# Reading a minibinder's interface with a spore germination protein

The target was a Ger(x)C family spore germination C-terminal domain-containing protein from Bacillaceae: MVSTSWEKEKKAIAYKVMRQKTKVSATLTNGKPKLSISTRAEGDIAEVKVPVDLTDPHVIKKIEKELEKEIKSEIEKAVQQAQKDKSDIFGFGEVVHRTDPKAWKKIEKEWDDRTFAELDVDVKVEALIRRTGLVNNSLHTTLKKEGE

The starting design was a 78-residue helical minibinder: DDDEDERERFMEKIKKAMKKMSPEELTRVLILLLILFNAFRDDDDKKKGRDDKDDDDEEIEFYREEIEEILKLLREKR

Backbone model:
């Protein structure tokens, strides 16, 4: 369950991730690795604590953008925490190792303390709202868009 | 090849770092581990349970120790 703010109300909208696909890849330029995390989430609005018009596609798009920011921020904070602690908890070193075994041999001894701690990690998030849940006035909009 | 010894050294370093984390920090790390773990379980474009085969045993083993340690630490800090 991911919660995001709407206007000035904190945690006003709850989003339940029903499906997600995440890819992690590495590229190396002149022996220097860069990591990419790409996440696509699809889910439903589970709870709404403020008056919002979920039949308005501009409102839906704004909610999706706020969700994307929130999910991206949480992923970045987790990565930054591991980098601050100089401990590759997520095993990103193995992704680099599989990508370029020869380059890995040169950096593996100090991976945690040097290369991982300074690793450029690019995070991209796409969040899609598939259903707006049990909001009764949204039922007509859902049926008009397409059956779920 | 000494992959098992390298993994044990990796886990020792991980456990030291996790022990210093607050419950909030541990929870944040746990969430990302679950996101990455779930990604490996969902390799194809659709849900499994029909004609797909299993090939996720080693990836489950990779993250299982990390997740178990976080859950252990979260219980101890409560």
């Amino acid at each position: 369950m991911v919660s995001t703010s709407w206007e000035k109300e904190k945690k006003a909208i709850a989003y339940k991730v029903m499906r997600q696909k995440t890819k992690v890849s590495a590229t190396l330029t002149n022996g220097k690795p860069k990591l990419s995390i790409s996440t696509r989430a699809e889910g439903d609005i589970a709870e709404v604590k403020v008056p919002v018009d979920l039949t308005d596609p501009h409102v839906i798009k704004k909610i999706e953008k706020e969700l994307e920011k929130e999910i991206k921020s949480e992923i970045e904070k987790a990565v930054q925490q591991a980098q601050k602690d100089k401990s590759d908890i997520f095993g990103f070193g193995e992704v680099v190792h599989r990508t370029d075994p020869k380059a890995w041999k040169k950096i593996e001894k100090e991976w945690d303390d040097r290369t991982f701690a300074e690793l450029d990690v690019d995070v991209k998030v796409e969040a899609l709202i598939r259903r707006t849940g049990l909001v009764n006035n949204s039922l007509h909009t859902t049926l008009k868009k397409e059956g779920e | 090849d000494d992959d098992e010894d390298e993994r044990e050294r990796f886990m020792e370093k991980i456990k030291k770092a996790m022990k210093k984390m607050s419950p909030e920090e541990l929870t944040r790390v746990l969430i990302l581990l679950l996101i990455l773990f779930n990604a490996f379980r969902d390799d194809d474009d659709k849900k499994k349970g029909r004609d797909d085969k299993d090939d996720d045993d080693e990836e489950i083993e990779f993250y299982r120790e990390e997740i178990e340690e976080i859950l252990k630490l979260l219980r101890e800090k409560r």

The target site combined a helical face running from Ile71 to Asp85, a loop from Ser87 to Gly91, and a strand carrying Arg19 to Val24. The binder laid its second helix across this surface, flanked by its first and fourth helices.

All structures here were computed, so every effect on binding is a prediction, not a measurement. Each mutant was made from, and compared with, the best design so far, called the template.

## 1. L33F

Next to the template, the L33F mutant was predicted to bind worse. Leu33, in binder helix 2, packed against the target's Ile89 and Phe90, and phenylalanine reached the same pair. The rigid ring found no new partner and may have fitted less comfortably than leucine.

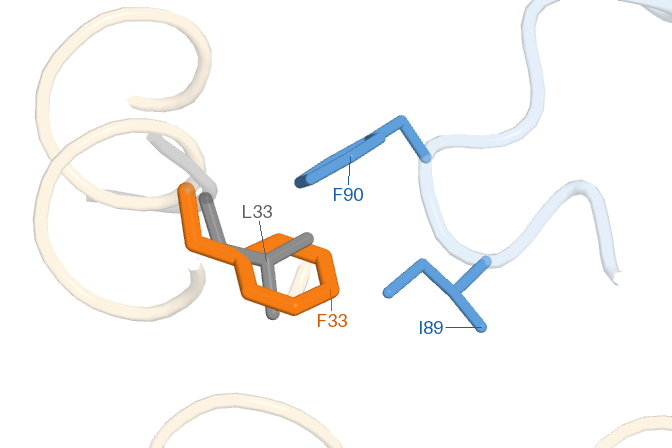
L33F beside target Ile89 and Phe90, with the old side chain gray, the new one orange and target residues blue. Throughout, dashed lines are the polar contacts of just the one model drawn; the text follows the consensus of the predictions, so the two can differ.

## 2. R28K, A39S, D42E

These mutations severely compromised predicted affinity, leaving no reliable binding arrangement. All lay in binder helix 2, where Arg28 had formed a salt bridge with target Glu74, Ala39 had rested on target Thr22, and Asp42 had grazed target Lys21. Each change looked conservative, and none could be singled out.

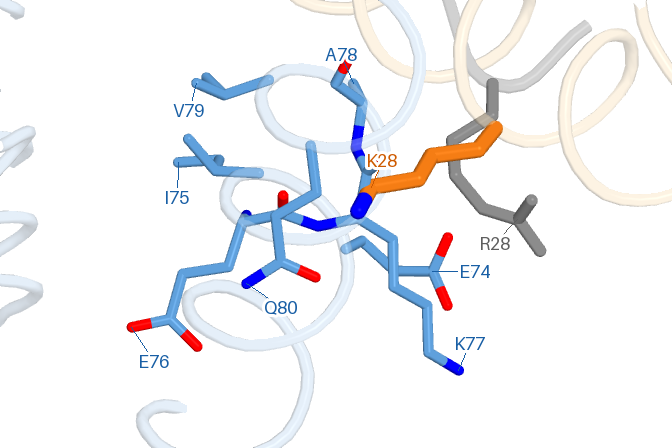
R28K overlaid on the earlier pose, near target Glu74, Lys77 and Ala78.

## 3. R28Y, L32N, Y63F

Under these mutations, predicted affinity fell sharply, and the binder could not be placed with confidence. Tyrosine removed the charge that paired with target Glu74. Asparagine put a polar group where Leu32 had nestled against target Ile75, Ala78 and Phe90. Phenylalanine lacked the hydroxyl through which Tyr63 bonded to the backbone of Phe90. Any of these could have mattered.

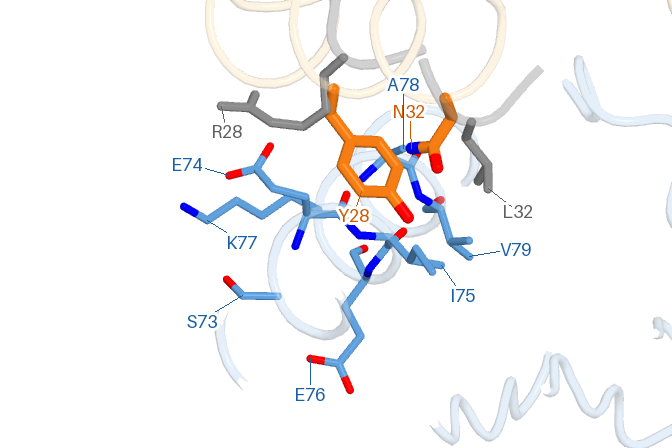
R28Y and L32N overlaid on the earlier pose, near target Glu74, Ile75, Lys77 and Ala78.

## 4. A17V

The A17V mutant was predicted to bind better than the template. Ala17, in binder helix 1, touched target Asp85; valine kept that contact and also reached target Ser87, probably filling spare room. Elsewhere, binder Ile35 met target Ile75 and binder Phe10 left target Asp88, but both shifts had also accompanied L33F, so they hardly explained the gain. A17V became the template.

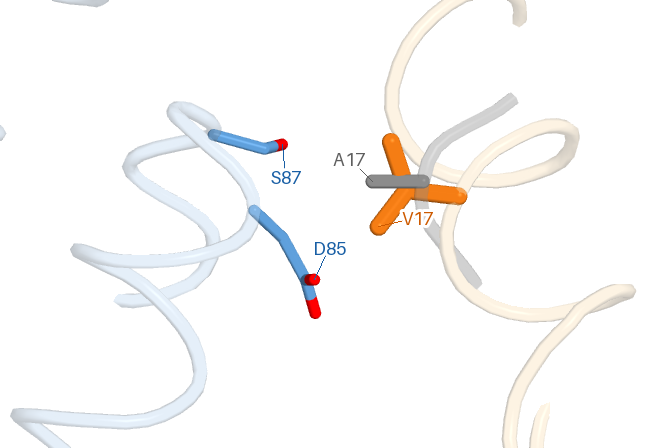
A17V beside target Asp85 and Ser87.

## 5. D42S

D42S essentially spared predicted affinity. In this template, binder Asp42 formed a salt bridge with target Lys21, whereas serine made no lasting contact. The bridge apparently contributed little, as is common for charge pairs exposed to water. The template kept Asp42.

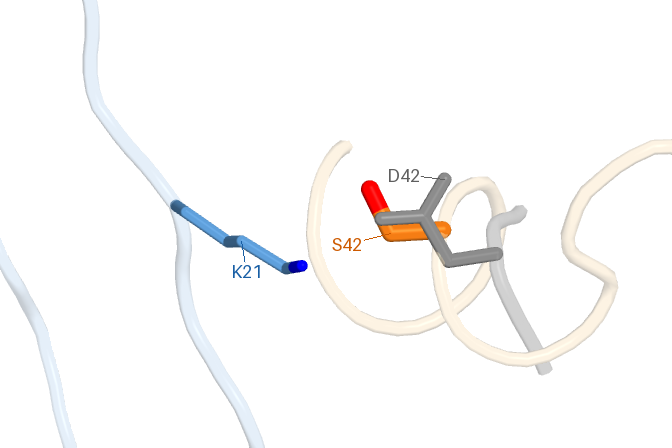
D42S beside target Lys21.

## 6. R28N

Under R28N, predicted affinity went down. Binder Arg28 had paired with target Glu74 and lain along Lys77 and Ala78, while the short, neutral asparagine only brushed the latter two. Arginine's reach and charge seemed to outweigh any repulsion from Lys77, and it stayed.

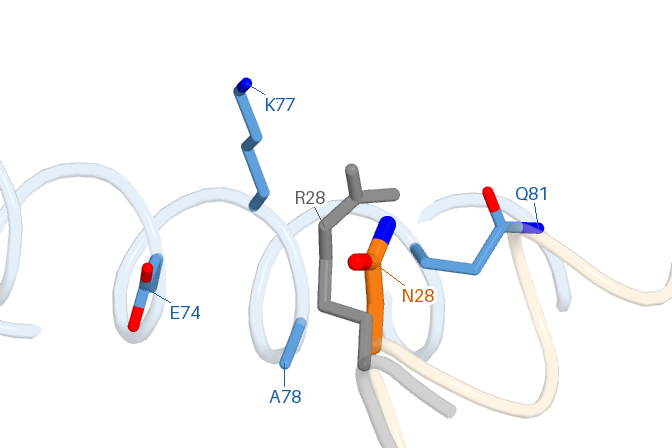
R28N among target Glu74, Lys77, Ala78 and Gln81.

## 7. Y63E

Compared with the template, Y63E was predicted to bind far worse and gave no dependable pose. Tyr63, in binder helix 4, both packed against target Phe90 and hydrogen-bonded to its backbone. Glutamate offered neither a ring nor a hydrogen-bond donor, and its charge probably suited this nonpolar spot poorly.

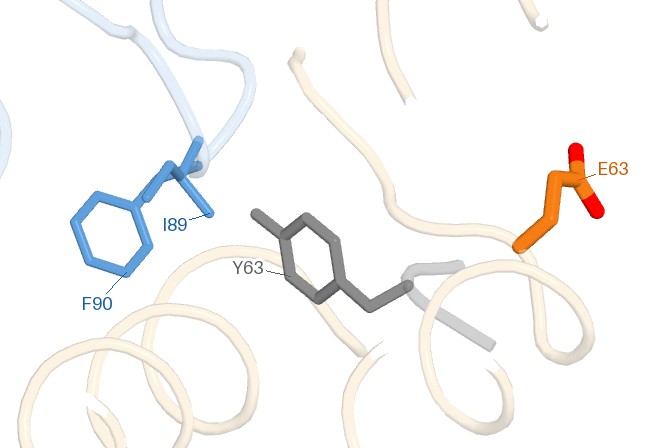
Y63E overlaid on the earlier pose, near target Ile89 and Phe90.

## 8. M21Q, L33F, D44S

This combination compromised predicted affinity. Gln21, in a binder loop, hydrogen-bonded to target Asp85, which methionine had only skimmed, and binder Arg28 gained a bond to target Gln81. Phe33 touched target Ile89 as well as Phe90, while position 44 held no contact in either form. Added contacts thus did not ensure improvement; L33F, unfavorable earlier on its own, was a plausible cause.

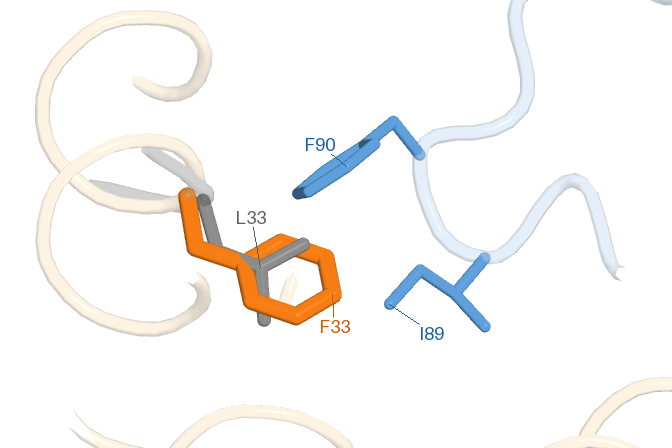
L33F beside target Ile89 and Phe90.

## 9. V29I

Under V29I, predicted affinity held roughly steady. Val29, in binder helix 2, packed against target Ile89 and Phe90, and the longer isoleucine also reached Ala78 and Gln81. There was evidently room for it, but the extra packing brought no clear benefit, and the template was unchanged.

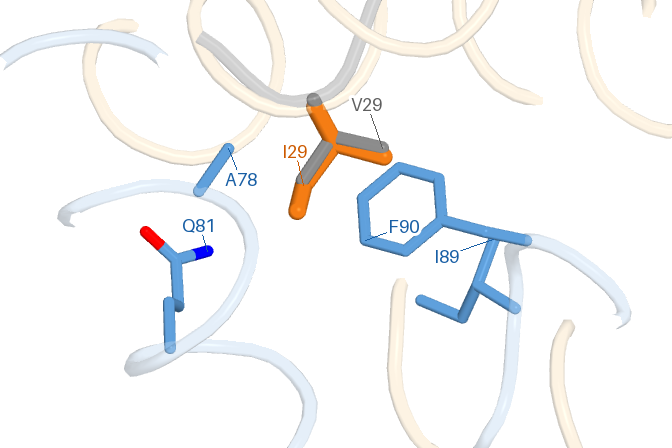
V29I among target Ala78, Gln81, Ile89 and Phe90.

## 10. D52H

The D52H mutant was predicted to bind about as well as the template. Neither aspartate nor histidine at this binder loop position engaged the target, which probably explained the indifference. Asp52 remained.

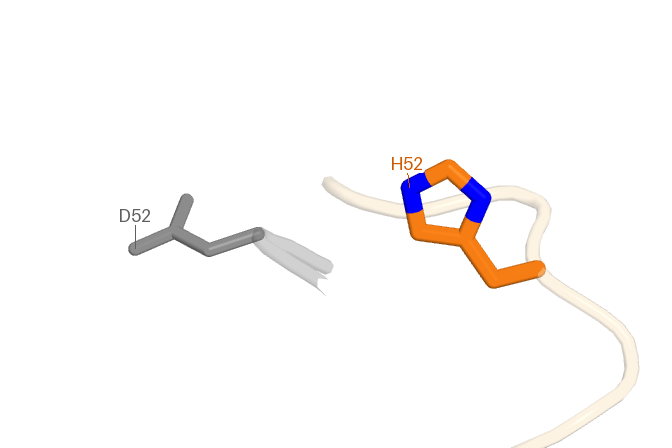
D52H with the old binder overlaid on the new pose and no target residue close enough to draw.

## 11. V29I, I31F, F40N

Together, these helix 2 mutations boosted predicted affinity. Ile29 again extended to target Ala78 and Gln81. Phe31 lay against target Glu74, where isoleucine had made no stable contact, and Asn40 gave up the packing of Phe40 on target Val24 and Val95. Binder Glu66 also reached target Ile89, while Arg28 lost its bridge to Glu74 and Leu36 its contact with target Phe92.

Since V29I alone had been neutral, the gain probably involved I31F, F40N or an interplay among the mutations. All three joined A17V in the new template.

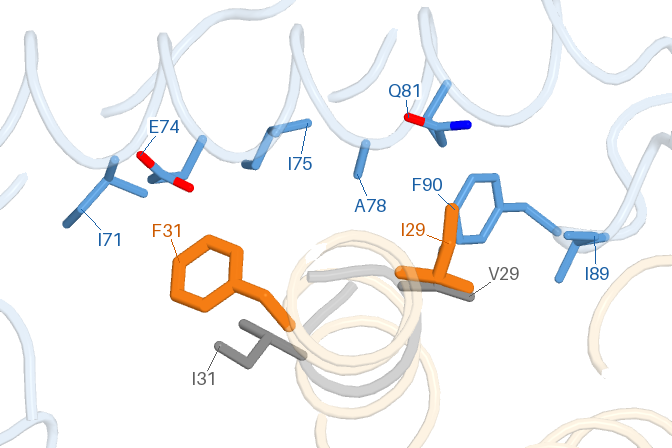
V29I and I31F among target Ile71, Glu74, Ile75, Ala78, Gln81, Ile89 and Phe90.

## 12. A39D, D52H, D56F

With these mutations, predicted affinity stayed about level. Binder position 39 traded alanine's packing on target Thr22 for aspartate's on target Lys21, suggesting some tolerance along this strand. Positions 52 and 56 stayed clear of the target. None of the mutations was retained.

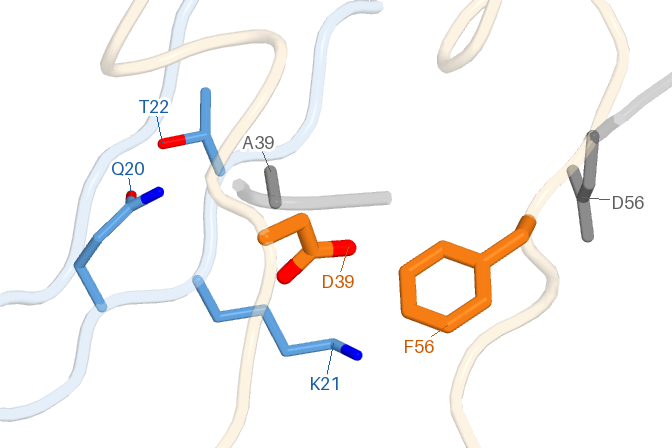
A39D and D56F, shown with target Gln20, Lys21 and Thr22.

## 13. E25D

Next to the template, E25D was predicted to bind far worse, with no trustworthy pose. Glu25, early in binder helix 2, had packed against target Gln81 and hydrogen-bonded to it. Aspartate kept the charge but was one methylene shorter, so it may have struggled to make that bond; it also favors helices less.

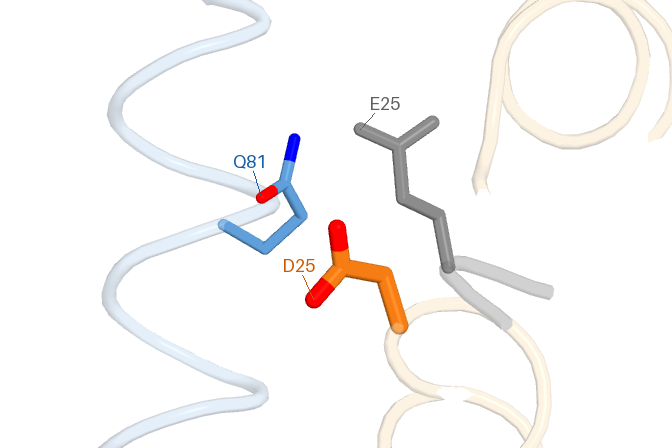
E25D beside target Gln81.

## 14. K16R, M18K, E25Q

These mutations heavily compromised predicted affinity. Gln25 preserved the bond and packing with target Gln81, so lost reach was not the explanation here. Arg16 newly grazed target Asp85, and Lys18 lost methionine's light contact with target Ile89. Binder Val17 came away from target Asp85 and Ser87, and Ile29 from Gln81, though some neighbors gained contacts. Disturbed helix 1 packing or the added positive charge may have been responsible.

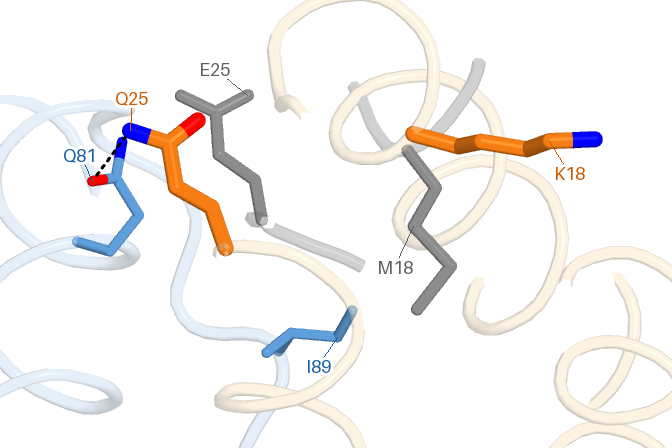
E25Q and M18K, shown with target Gln81 and Ile89.

## 15. I14M, E25Y, E59Y

Under this set, predicted affinity dropped steeply. Met14 still packed on target Ile89, as isoleucine had. Tyr25 touched target Gln81 without glutamate's hydrogen bond. In binder helix 4, Tyr59 replaced a salt bridge to target Arg98 with a hydrogen bond and packing, also reaching target Glu94. Binder Val17 left target Ser87, and Ile29 left Gln81. The lost polar pairings were plausible causes, but neither was isolated.

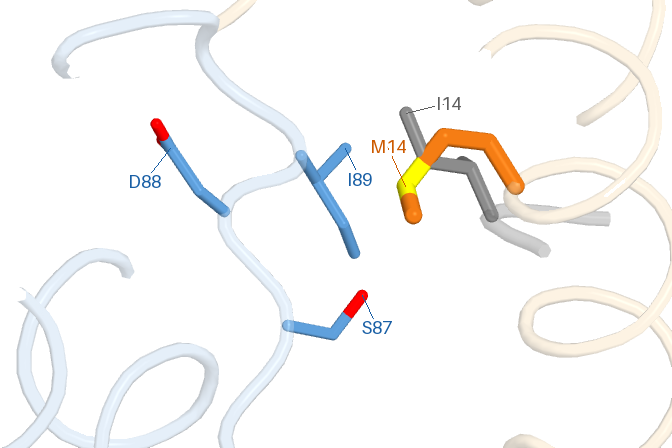
I14M beside target Ser87, Asp88 and Ile89.

## 16. R28F, I29T, Y63R

This mutant was predicted to bind far worse than the template, and its placement was uncertain. Phe28 could not reproduce the hydrogen bond that Arg28 now made to target Gln81. Thr29 brought a hydroxyl to the nonpolar contact with target Ile89 and Phe90, and Arg63 replaced the ring that had lain against Phe90. Their separate costs were unknown.

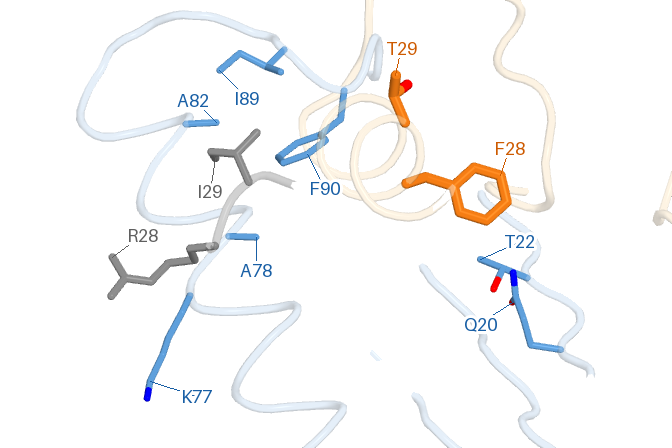
R28F and I29T overlaid on the earlier pose, near target Lys77, Ala78, Ile89 and Phe90.

## 17. E25D, R28S, A39S

These mutations greatly weakened predicted affinity. Asp25 and Ser28 both lacked their predecessors' hydrogen bonds to target Gln81, although Ser28 bonded to target Glu74 and Ser39 to the backbone of target Thr22. The binder shifted, and its helix 1 lost contacts with target Asp112, Ile89 and Asp85. E25D had been very costly alone and may have sufficed here.

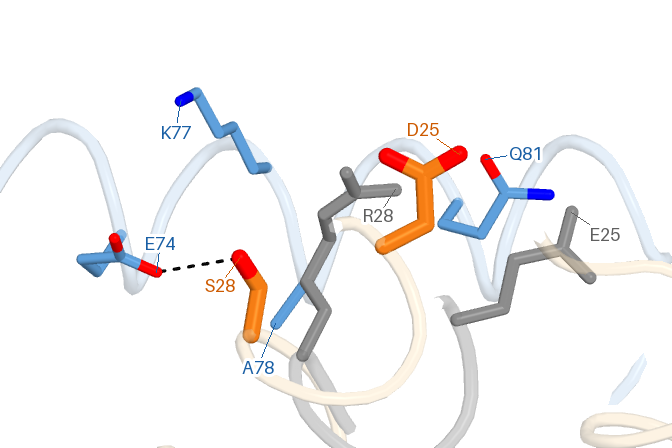
R28S and E25D among target Glu74, Lys77, Ala78 and Gln81.

## 18. M21Y

Under M21Y, predicted affinity went down markedly. Binder Met21 had only skimmed target Asp85 and Ile89, whereas tyrosine packed against Gln81 and Asp85 and hydrogen-bonded to the latter. But the pose shifted, separating binder Lys13, Ile14 and Val17 from target Asp112, Ile89 and Asp85, respectively. The bulky ring apparently won its contacts at the expense of helix 1.

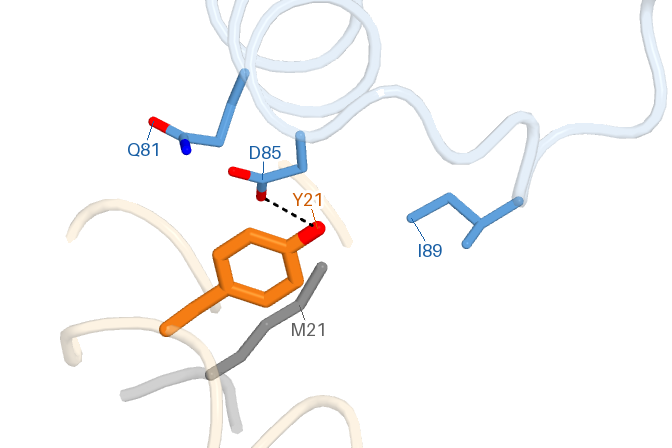
M21Y beside target Gln81, Asp85 and Ile89.

## 19. L36A, Y63R, E66Q

Relative to the template, this mutant was predicted to bind far worse. Ala36 and Arg63 both lost their predecessors' contacts with target Phe90, and the binder moved, loosening its packing at Val17, Ile29 and Ile35. New hydrogen bonds involving Ala36 and target Thr22, and Gln66 and the backbone of target Ile89, did not compensate. Uncovering Phe90 was a likely cause.

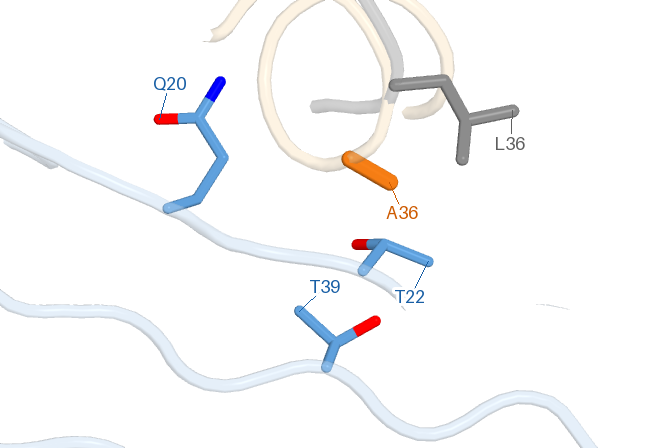
L36A with the old binder overlaid on the new pose, near target Gln20, Thr22 and Thr39.

## The best design and what the target wanted

The best design was mutant 11, carrying A17V, V29I, I31F and F40N: DDDEDERERFMEKIKKVMKKMSPEELTRILFLLLILFNANRDDDDKKKGRDDKDDDDEEIEFYREEIEEILKLLREKR

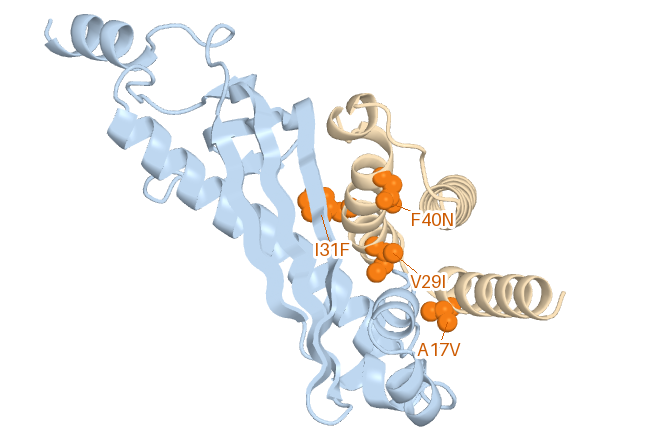
The final complex, with the target pale blue, the binder pale orange and side chains that differ from the start as orange spheres.

This design had a confidently modeled interface and was predicted to bind better than the start.

The predictions favored a nonpolar core around the target's Ile89 and Phe90, supplied by binder Ile14, valine or isoleucine at 29, and leucines at 32, 33 and 36. Binder Tyr63 added a ring and a backbone hydrogen bond; every mutant replacing it fared far worse, though only Y63E was tested alone.

Along the target helix, the models preferred long polar side chains, with binder Glu25 and Arg28 both bonding to Gln81, and a compact valine at 17 against target Asp85 and Ser87. Phe31 and Asn40 were supported only as part of a combination. At the rim, binder Lys13, Asp44 and Glu59 paired with target Asp112, Arg19 and Arg98, none tested in isolation, while positions 39, 42, 52 and 56 tolerated some change.

The predictions argued against shortening binder residues 25 or 28, placing aromatic bulk at 21 or 33, stripping the packing from target Phe90, and accepting a new local contact that pulled helix 1 off the target.